Researcher: The target is 30S ribosomal protein S16 from Bacteria candidate phyla: MLTIRFQPVGRKHSKMYRVVVAEKTRSVSKKVKENLGWYNPHTKESKLNEDRIKFFVENNVEISESAFSLFKKQGLVK

The starting antibody Fv, numbered sequentially along each chain, is: VH: QVQLVQSGGGVVQPGRSLKLSCLASGYTFTNYNMNWVKQRPGRGLEWIGRINPDSGSTHYNQDFKDRFTISRDKSKNTLYLQMNSLRPEDTAVYYCARSEPISFDDWGQGTLVTVSS VL: DIQMTQSPSTLSASVGDRVTITCKASENIWDFLSWYQQKPGKAPKLLIYGASILETGVPSRFSGSGSGTDFTLTISSLQPDDFATYYCGQSVDDPRTFGQGTKVEVK

Predicted complex (target, then binder):
């Protein structure tokens, strides 16, 4: 089962995020299927692949609360 | 098509002030942070700071925050750089640039500022 | 502050040559590195972001590699349009910083 979620990257007190599609697993996994973009919560900057995000939304892929909130702010979901 | 059109440069005497402008078009101005970058002749690129055009929040390179102020006018889609107490070492080309999390993706054409007596 | 060091500072090359420019960060920047091209009298132009991803419209002869602290820009077959100065820049922390530049000039 695929999910969309944030993957934290960067310095401990200055984390940025990749927005990724990954398998929903119980174990620690680096099985990222696709990179959908980046989000920096400190600068509020984002770069998102809108076409791919719309594809996954239309196919009812599970979306984490954090990713959904970002997508809503960007007008990609309602 | 994103366009950043700069203006406001020129020759000024030391100790004077100058305000640079950067007119943005082709995208939603409030959705991207805007930056100023300095380039001295024969030298590299130096980040001055950024502004969030929606909130007005600014962050500066420590080397510039005393004398330089970044502002914007949301109704005019325009970014500004106010430079005070100008010195000869401020002689440079100044670029405005739009940023994303990992890059400066669009740049203005640059504005030459010359500080000489 | 994160220092970015490019090598070489100047490179003489001919059309058709394979050109390699390196960039070293003073601390880990993961893949938060971009490459820019600048021609005389012009603004920098984004070539590569995320260390290896080509910006839209950039020719495929350009490629980027590396992560952590060591990065490389490669031009597989130099064209006349590629004589320019190249800069790397990091976006992991403020102040945002750039390498000192590498000028690629006609041999």
């Amino acid at each position: 089962m695929l999910t969309i979620r944030f993957q934290p990257v960067g310095r401990k007190h200055s984390k940025m995020y990749r927005v990724v599609v990954a398998e929903k697993t119980r174990s620690v996994s680096k099985k990222v299927k696709e990179n959908l973009g980046w989000y920096n919560p400190h600068t509020k900057e984002s770069k998102l692949n809108e076409d791919r995000i719309k594809f996954f939304v239309e196919n009812n892929v599970e979306i984490s609360e954090s990713a959904f909130s970002l997508f809503k702010k960007q007008g990609l979901v309602k | 098509q994103v366009q950043l059109v700069q203006s406001g440069g020129g020759v000024v005497q030391p100790g004077r002030s100058l305000k640079l402008s950067c007119l943005a078009s082709g995208y939603t101005f409030t959705n991207y942070n805007m930056n100023w970058v300095k380039q001295r002749p024969g030298r590299g690129l130096e980040w001055i700071g950024r502004i969030n055009p929606d909130s007005g929040s600014t962050h500066y390179n420590q080397d510039f925050k005393d004398r330089f102020t970044i502002s914007r006018d949301k109704s005019k889609n325009t970014l500004y750089l106010q430079m005070n107490s100008l010195r000869p070492e401020d002689t440079a080309v100044y670029y405005c640039a739009r940023s994303e999390p990992i890059s400066f993706d669009d740049w203005g054409q640059g504005t030459l500022v010359t500080v000489s007596s | 502050d994160i220092q970015m060091t490019q090598s070489p500072s100047t490179l003489s090359a001919s059309v058709g040559d394979r050109v390699t420019i390196t960039c070293k960060a003073s601390e880990n920047i993961w893949d938060f590195l971009s490459w820019y091209q600048q021609k005389p009298g012009k603004a920098p132009k984004l070539l590569i972001y995320g260390a290896s991803i080509l910006e839209t419209g950039v020719p495929s002869r350009f490629s980027g590699s590396g992560s952590g602290t060591d990065f490389t820009l490669t031009i597989s077959s130099l064209q006349p349009d590629d004589f320019a100065t190249y800069y790397c820049g990091q976006s992991v922390d403020d102040p945002r910083t750039f390498g000192q530049g590498t000028k690629v000039e006609v041999k």

Modeller: All structures and outcomes here are computed predictions, untested by experiment.

Researcher: In the first round, does heavy N33T tighten or loosen the modelled complex?

Modeller: It loosens the modelled complex greatly. Heavy N33, in CDR-H1, hydrogen-bonds to the target's T43 backbone and to E45, and rests against E45. The threonine variant has no reliable pose, so its contacts are unknown.

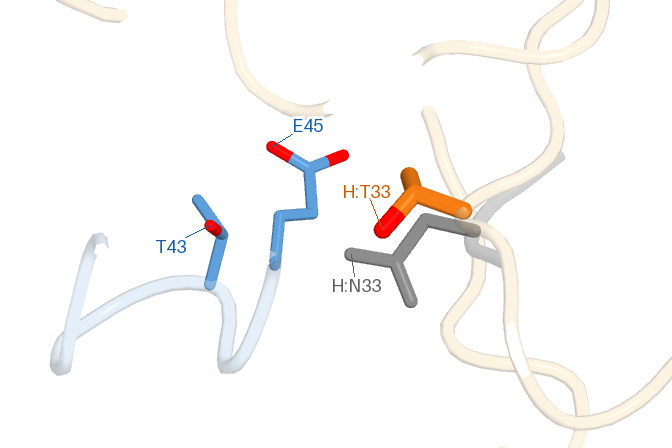
Heavy N33T is laid onto the earlier pose, with the old side chain gray, the new one orange, and target T43 and E45 blue. Each close-up shows one of several predicted models, with close polar atoms joined by dashes; the text goes by what most predictions agree on, which may be fewer bonds.

Researcher: How does heavy E100D look for binding?

Modeller: Promising: predicted binding improves, making this the running best. Both acids at this CDR-H3 position lie against target K47 and form a salt bridge with it. The shorter aspartate may hold that pairing with less flexibility, though the contacts show no difference.

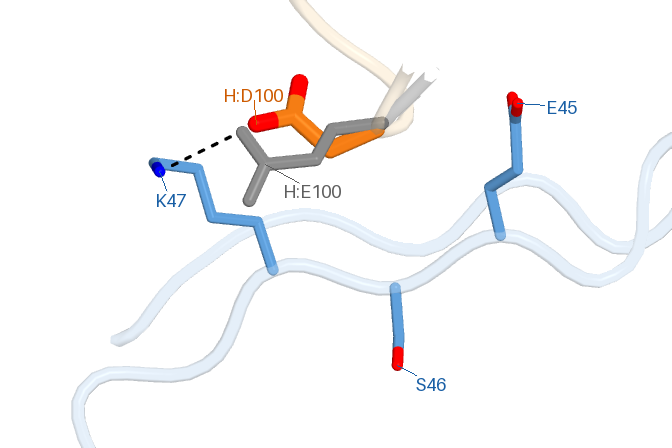
Heavy E100D is shown with target E45, S46 and K47.

Researcher: True or false: light Y49F would cost some binding.

Modeller: False; predicted binding is retained, though the mutation is not kept. Either ring at this framework position sits against target W38 and K47, suggesting that the hydroxyl adds little.

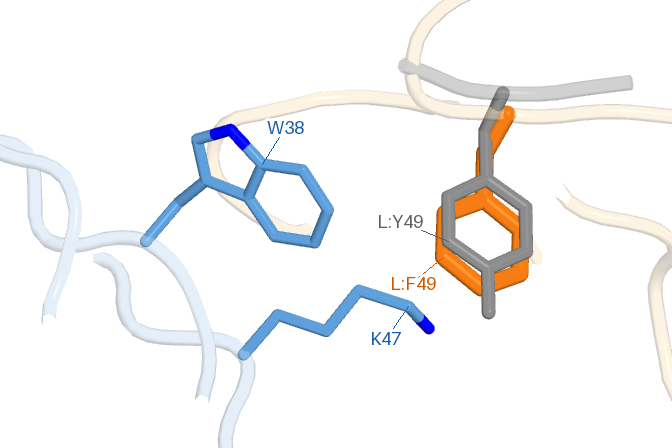
Light Y49F is shown with target W38 and K47.

Researcher: Is light G50L tolerated without loss of affinity?

Modeller: No, predicted affinity falls sharply. Light G50, in CDR-L2, just grazes target W38. Leucine may be too bulky there, but the variant cannot be placed with confidence.

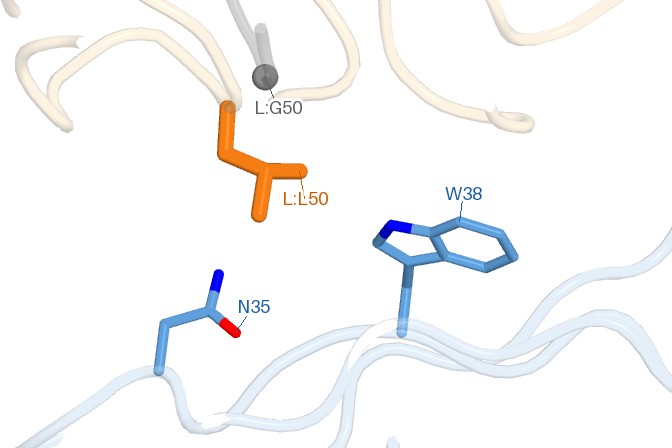
Light G50L is shown with target N35 and W38.

Researcher: Heavy N33Y would impair recognition of the target. True?

Modeller: True, predicted recognition is badly impaired. Tyrosine lies against target T43 and E45 without asparagine's hydrogen bonds, and heavy S99 loses its own bond to E45. A new salt bridge from light E55 to target K47 apparently cannot compensate.

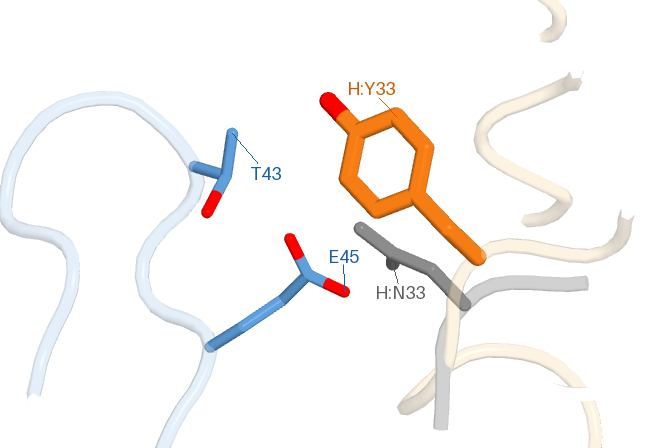
Heavy N33Y is shown with target T43 and E45.

Researcher: Does light F32W tighten or loosen the complex?

Modeller: It loosens the modelled complex. In the running best, light F32 in CDR-L1 touches target V9, M16 and W38. Tryptophan keeps M16 and W38 but loses V9, and its larger ring may fit this hydrophobic patch awkwardly.

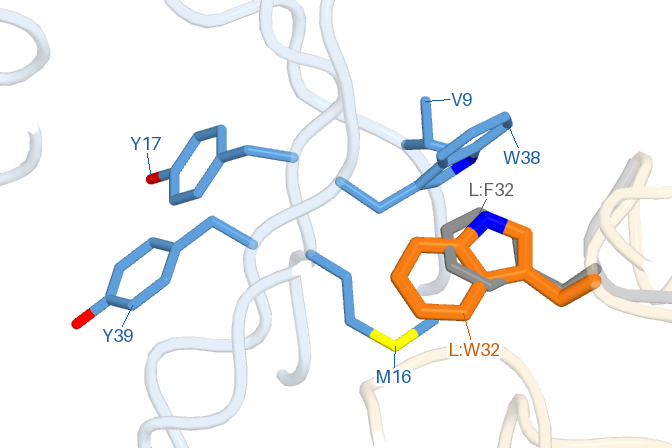
Light F32W is shown with target V9, M16 and W38.

Researcher: How does light E27R look for binding?

Modeller: Unremarkable, with predicted binding about the same, so glutamate stays. This CDR-L1 mutation replaces a salt bridge to target R11 with contact between like charges, and light D93 stops leaning on R11. That so little follows suggests the bridge is dispensable.

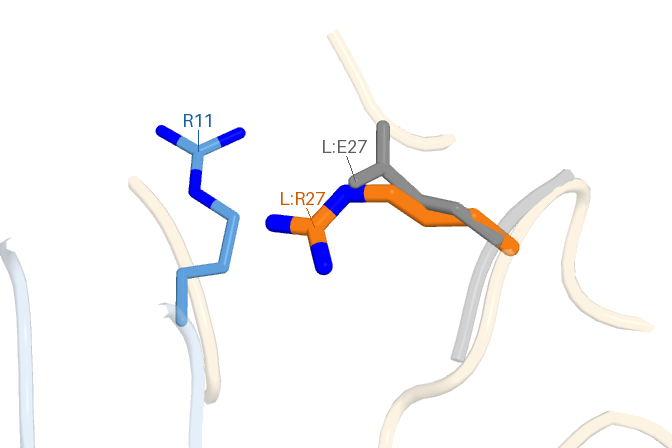
Light E27R is shown with target R11.

Researcher: True or false: light G50S would cost some binding.

Modeller: True, much of the predicted binding is lost. Serine, like glycine, only brushes target W38, while light V92 loses contact with target M16. Those contacts hardly explain such a drop. Given the leucine result, I infer that this position needs glycine's small size or backbone freedom.

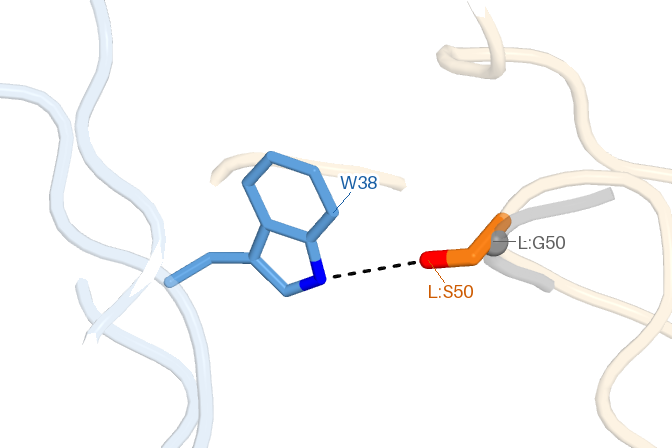
Light G50S is shown with target W38.

Researcher: Is light V92A tolerated without loss of affinity?

Modeller: Yes, predicted affinity is about unchanged, and the running best stands. Valine in CDR-L3 rests on target M16, which alanine scarcely reaches. Losing that contact is therefore unlikely to explain the previous round.

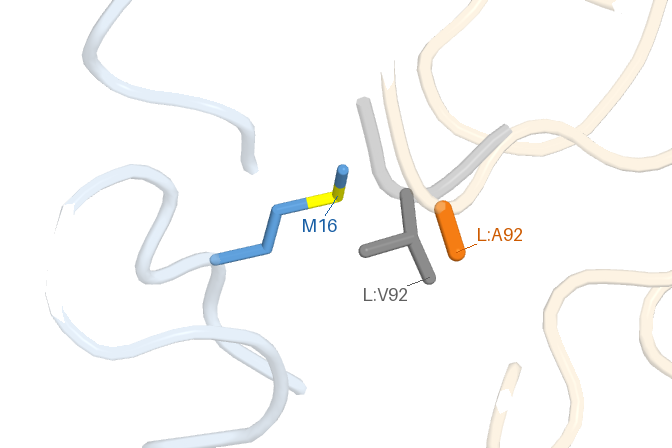
Light V92A is shown with target M16.

Researcher: Light R96Y would impair recognition. True?

Modeller: True, predicted recognition suffers severely. Light R96, in CDR-L3, only skims target N40, T43 and E45 in the running best, and tyrosine makes no consistent contact. However, arginine forms a salt bridge with E45 in the starting design, so its positive charge may matter.

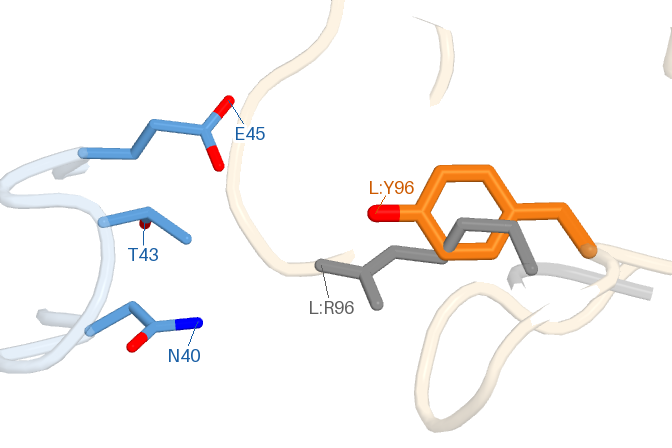
Light R96Y is shown with target N40, T43 and E45.

Researcher: Does heavy D100H tighten or loosen the complex?

Modeller: It loosens the modelled complex. Histidine still lies against target K47, but the salt bridge disappears. A mostly neutral ring seems a poorer partner for lysine, even though light I2 gains contact with target R11.

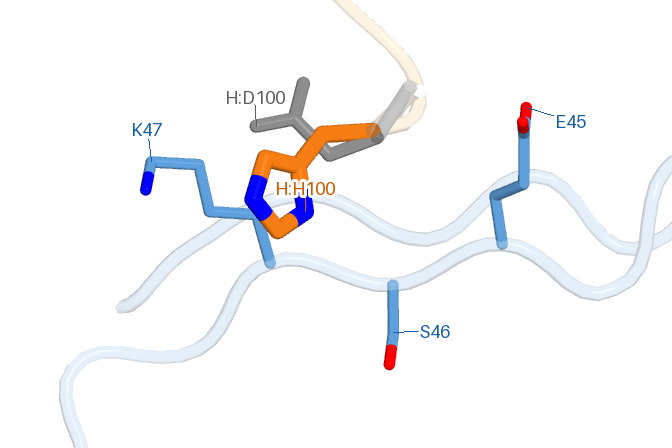
Heavy D100H is shown with target E45, S46 and K47.

Researcher: How does light D93Y look for binding?

Modeller: Unremarkable: predicted binding holds level, and aspartate stays. Tyrosine in CDR-L3 gives up the salt bridge to target R11 but still touches it, bonds to its backbone and reaches target G10. Elsewhere, light D31 gains a hydrogen bond to target W38, while heavy N33 loses one to target E45. These trades may cancel.

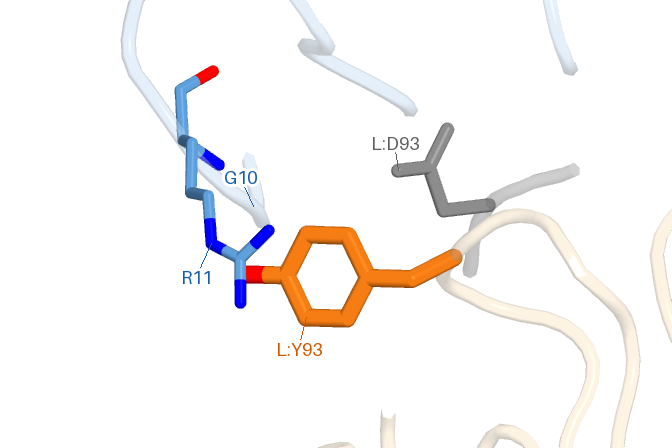
Light D93Y is shown with target G10 and R11.

Researcher: True or false: heavy N33P would cost some binding.

Modeller: True, predicted binding drops steeply. Proline still touches target E45 but cannot donate hydrogen bonds to it or to the T43 backbone. As with tyrosine here, heavy S99 also loses its bond to E45, suggesting a disrupted polar network.

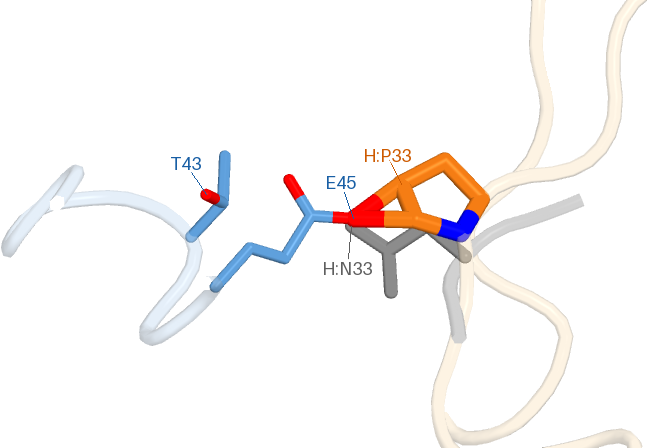
Heavy N33P is shown with target T43 and E45.

Researcher: With heavy D100 now present, is heavy N33T tolerated without loss of affinity?

Modeller: No, predicted affinity falls, though less drastically than in the first round. Threonine hydrogen-bonds to target E45 but misses the T43 backbone, and heavy P101 loses contact with target K47. Asparagine's reach to T43 may be what sets it apart.

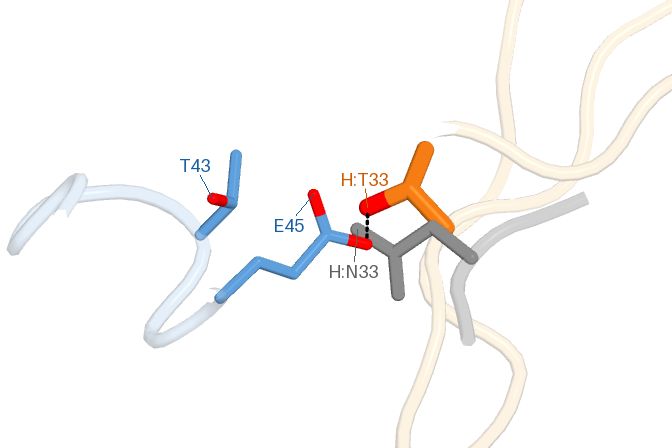
Heavy N33T is shown with target T43 and E45.

Researcher: Heavy P101A would impair recognition. True?

Modeller: Not true; predicted recognition improves, and the mutation joins heavy E100D in the running best. Proline in CDR-H3 contacts target W38, E45, S46 and K47. Alanine exchanges K47 for Y39 and adds a backbone-to-backbone hydrogen bond with S46, plausibly using the amide hydrogen that proline lacks. Light D31 also gains packing and a hydrogen bond with target W38, which may contribute.

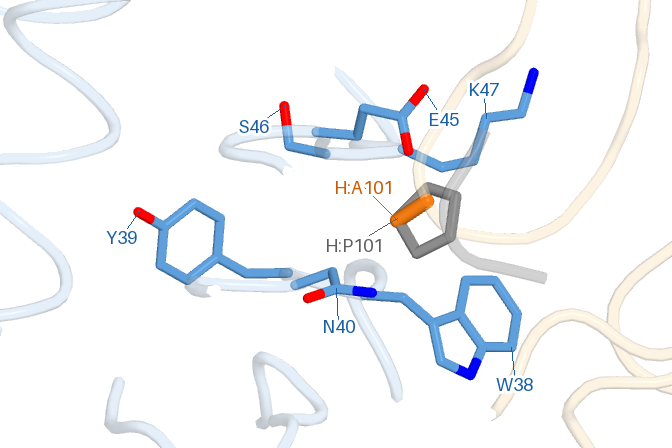
Heavy P101A is shown with target W38, Y39, E45, S46 and K47.

Researcher: Does light F32I tighten or loosen the complex?

Modeller: It tightens the modelled complex and is carried forward. Phenylalanine touches target V9, M16 and W38, whereas isoleucine keeps only M16. Light I2 gains contact with target R11, but heavy N33 loses its bond to target E45 and heavy A101 leaves target Y39. The contacts don't readily explain the gain. Since tryptophan does worse, less bulk may help the surfaces settle together.

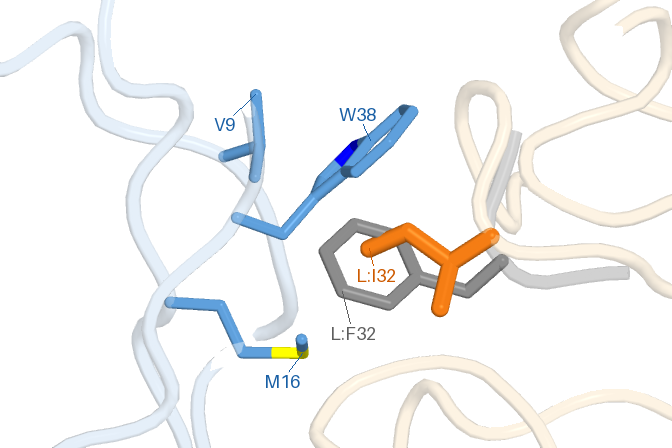
Light F32I is shown with target V9, M16 and W38.

Researcher: How does heavy I102V look for binding?

Modeller: Unremarkable, with predicted binding much the same, so isoleucine remains. Both side chains in CDR-H3 meet target W38 and K47, so the smaller one seems sufficient, although heavy D100 loses its salt bridge to K47.

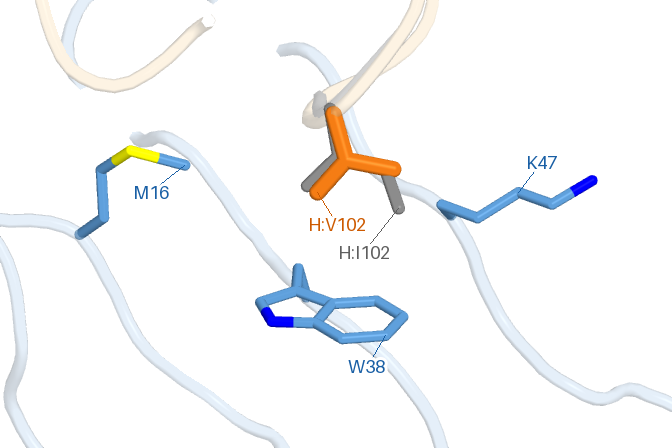
Heavy I102V is shown with target M16, W38 and K47.

Researcher: True or false: heavy D100R would cost some binding.

Modeller: False; predicted binding is retained, without displacing the running best. Arginine replaces the salt bridge with a like charge beside target K47, but bonds to the target's S46 backbone as heavy A101 loses its bond there. Heavy D105 and light E55 now pair with K47. That compensation, absent with histidine in an earlier background, may explain the tolerance.

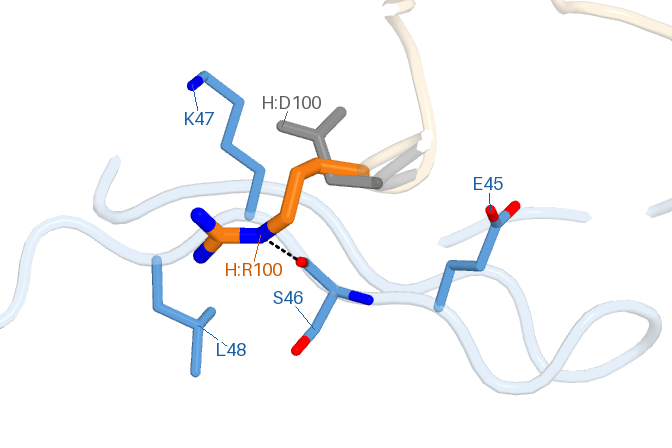
Heavy D100R is shown with target E45, S46, K47 and L48.

Researcher: Which design is best overall?

Modeller: The one with heavy E100D, heavy P101A and light F32I. It is predicted to bind far better than the start, with a confidently modelled interface.

Its sequence is: VH: QVQLVQSGGGVVQPGRSLKLSCLASGYTFTNYNMNWVKQRPGRGLEWIGRINPDSGSTHYNQDFKDRFTISRDKSKNTLYLQMNSLRPEDTAVYYCARSDAISFDDWGQGTLVTVSS VL: DIQMTQSPSTLSASVGDRVTITCKASENIWDILSWYQQKPGKAPKLLIYGASILETGVPSRFSGSGSGTDFTLTISSLQPDDFATYYCGQSVDDPRTFGQGTKVEVK

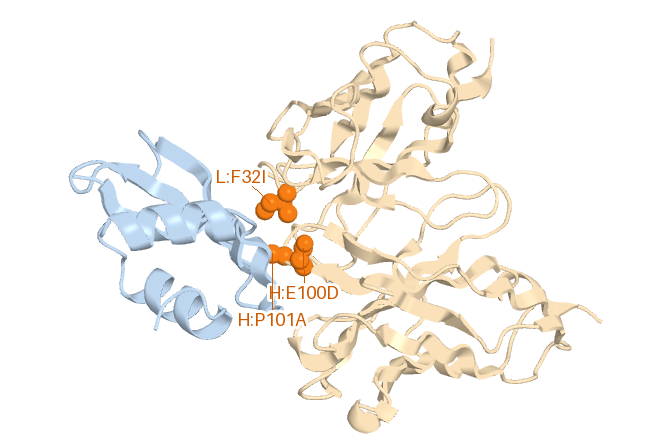
The final complex shows the target in pale blue and the binder in pale orange, with side chains that differ from the start as orange spheres.

Researcher: What does this target want from a binder?

Modeller: Around target T43 and E45, the predictions favor asparagine at heavy 33 and arginine at light 96, with heavy S99 also bonding to E45. Along target S46 and K47, they favor aspartate at heavy 100, or apparently other acids near that lysine, and alanine at heavy 101 with its backbone free to bond. Target M16 suits isoleucine at light 32, while target W38 suits an aromatic ring at light 49, glycine at light 50 and a branched hydrophobic residue at heavy 102. The salt bridges to target R11 appear individually replaceable.

The predictions argue against replacing heavy N33, adding a side chain at light 50, enlarging the ring at light 32, or placing tyrosine at light 96 or histidine at heavy 100.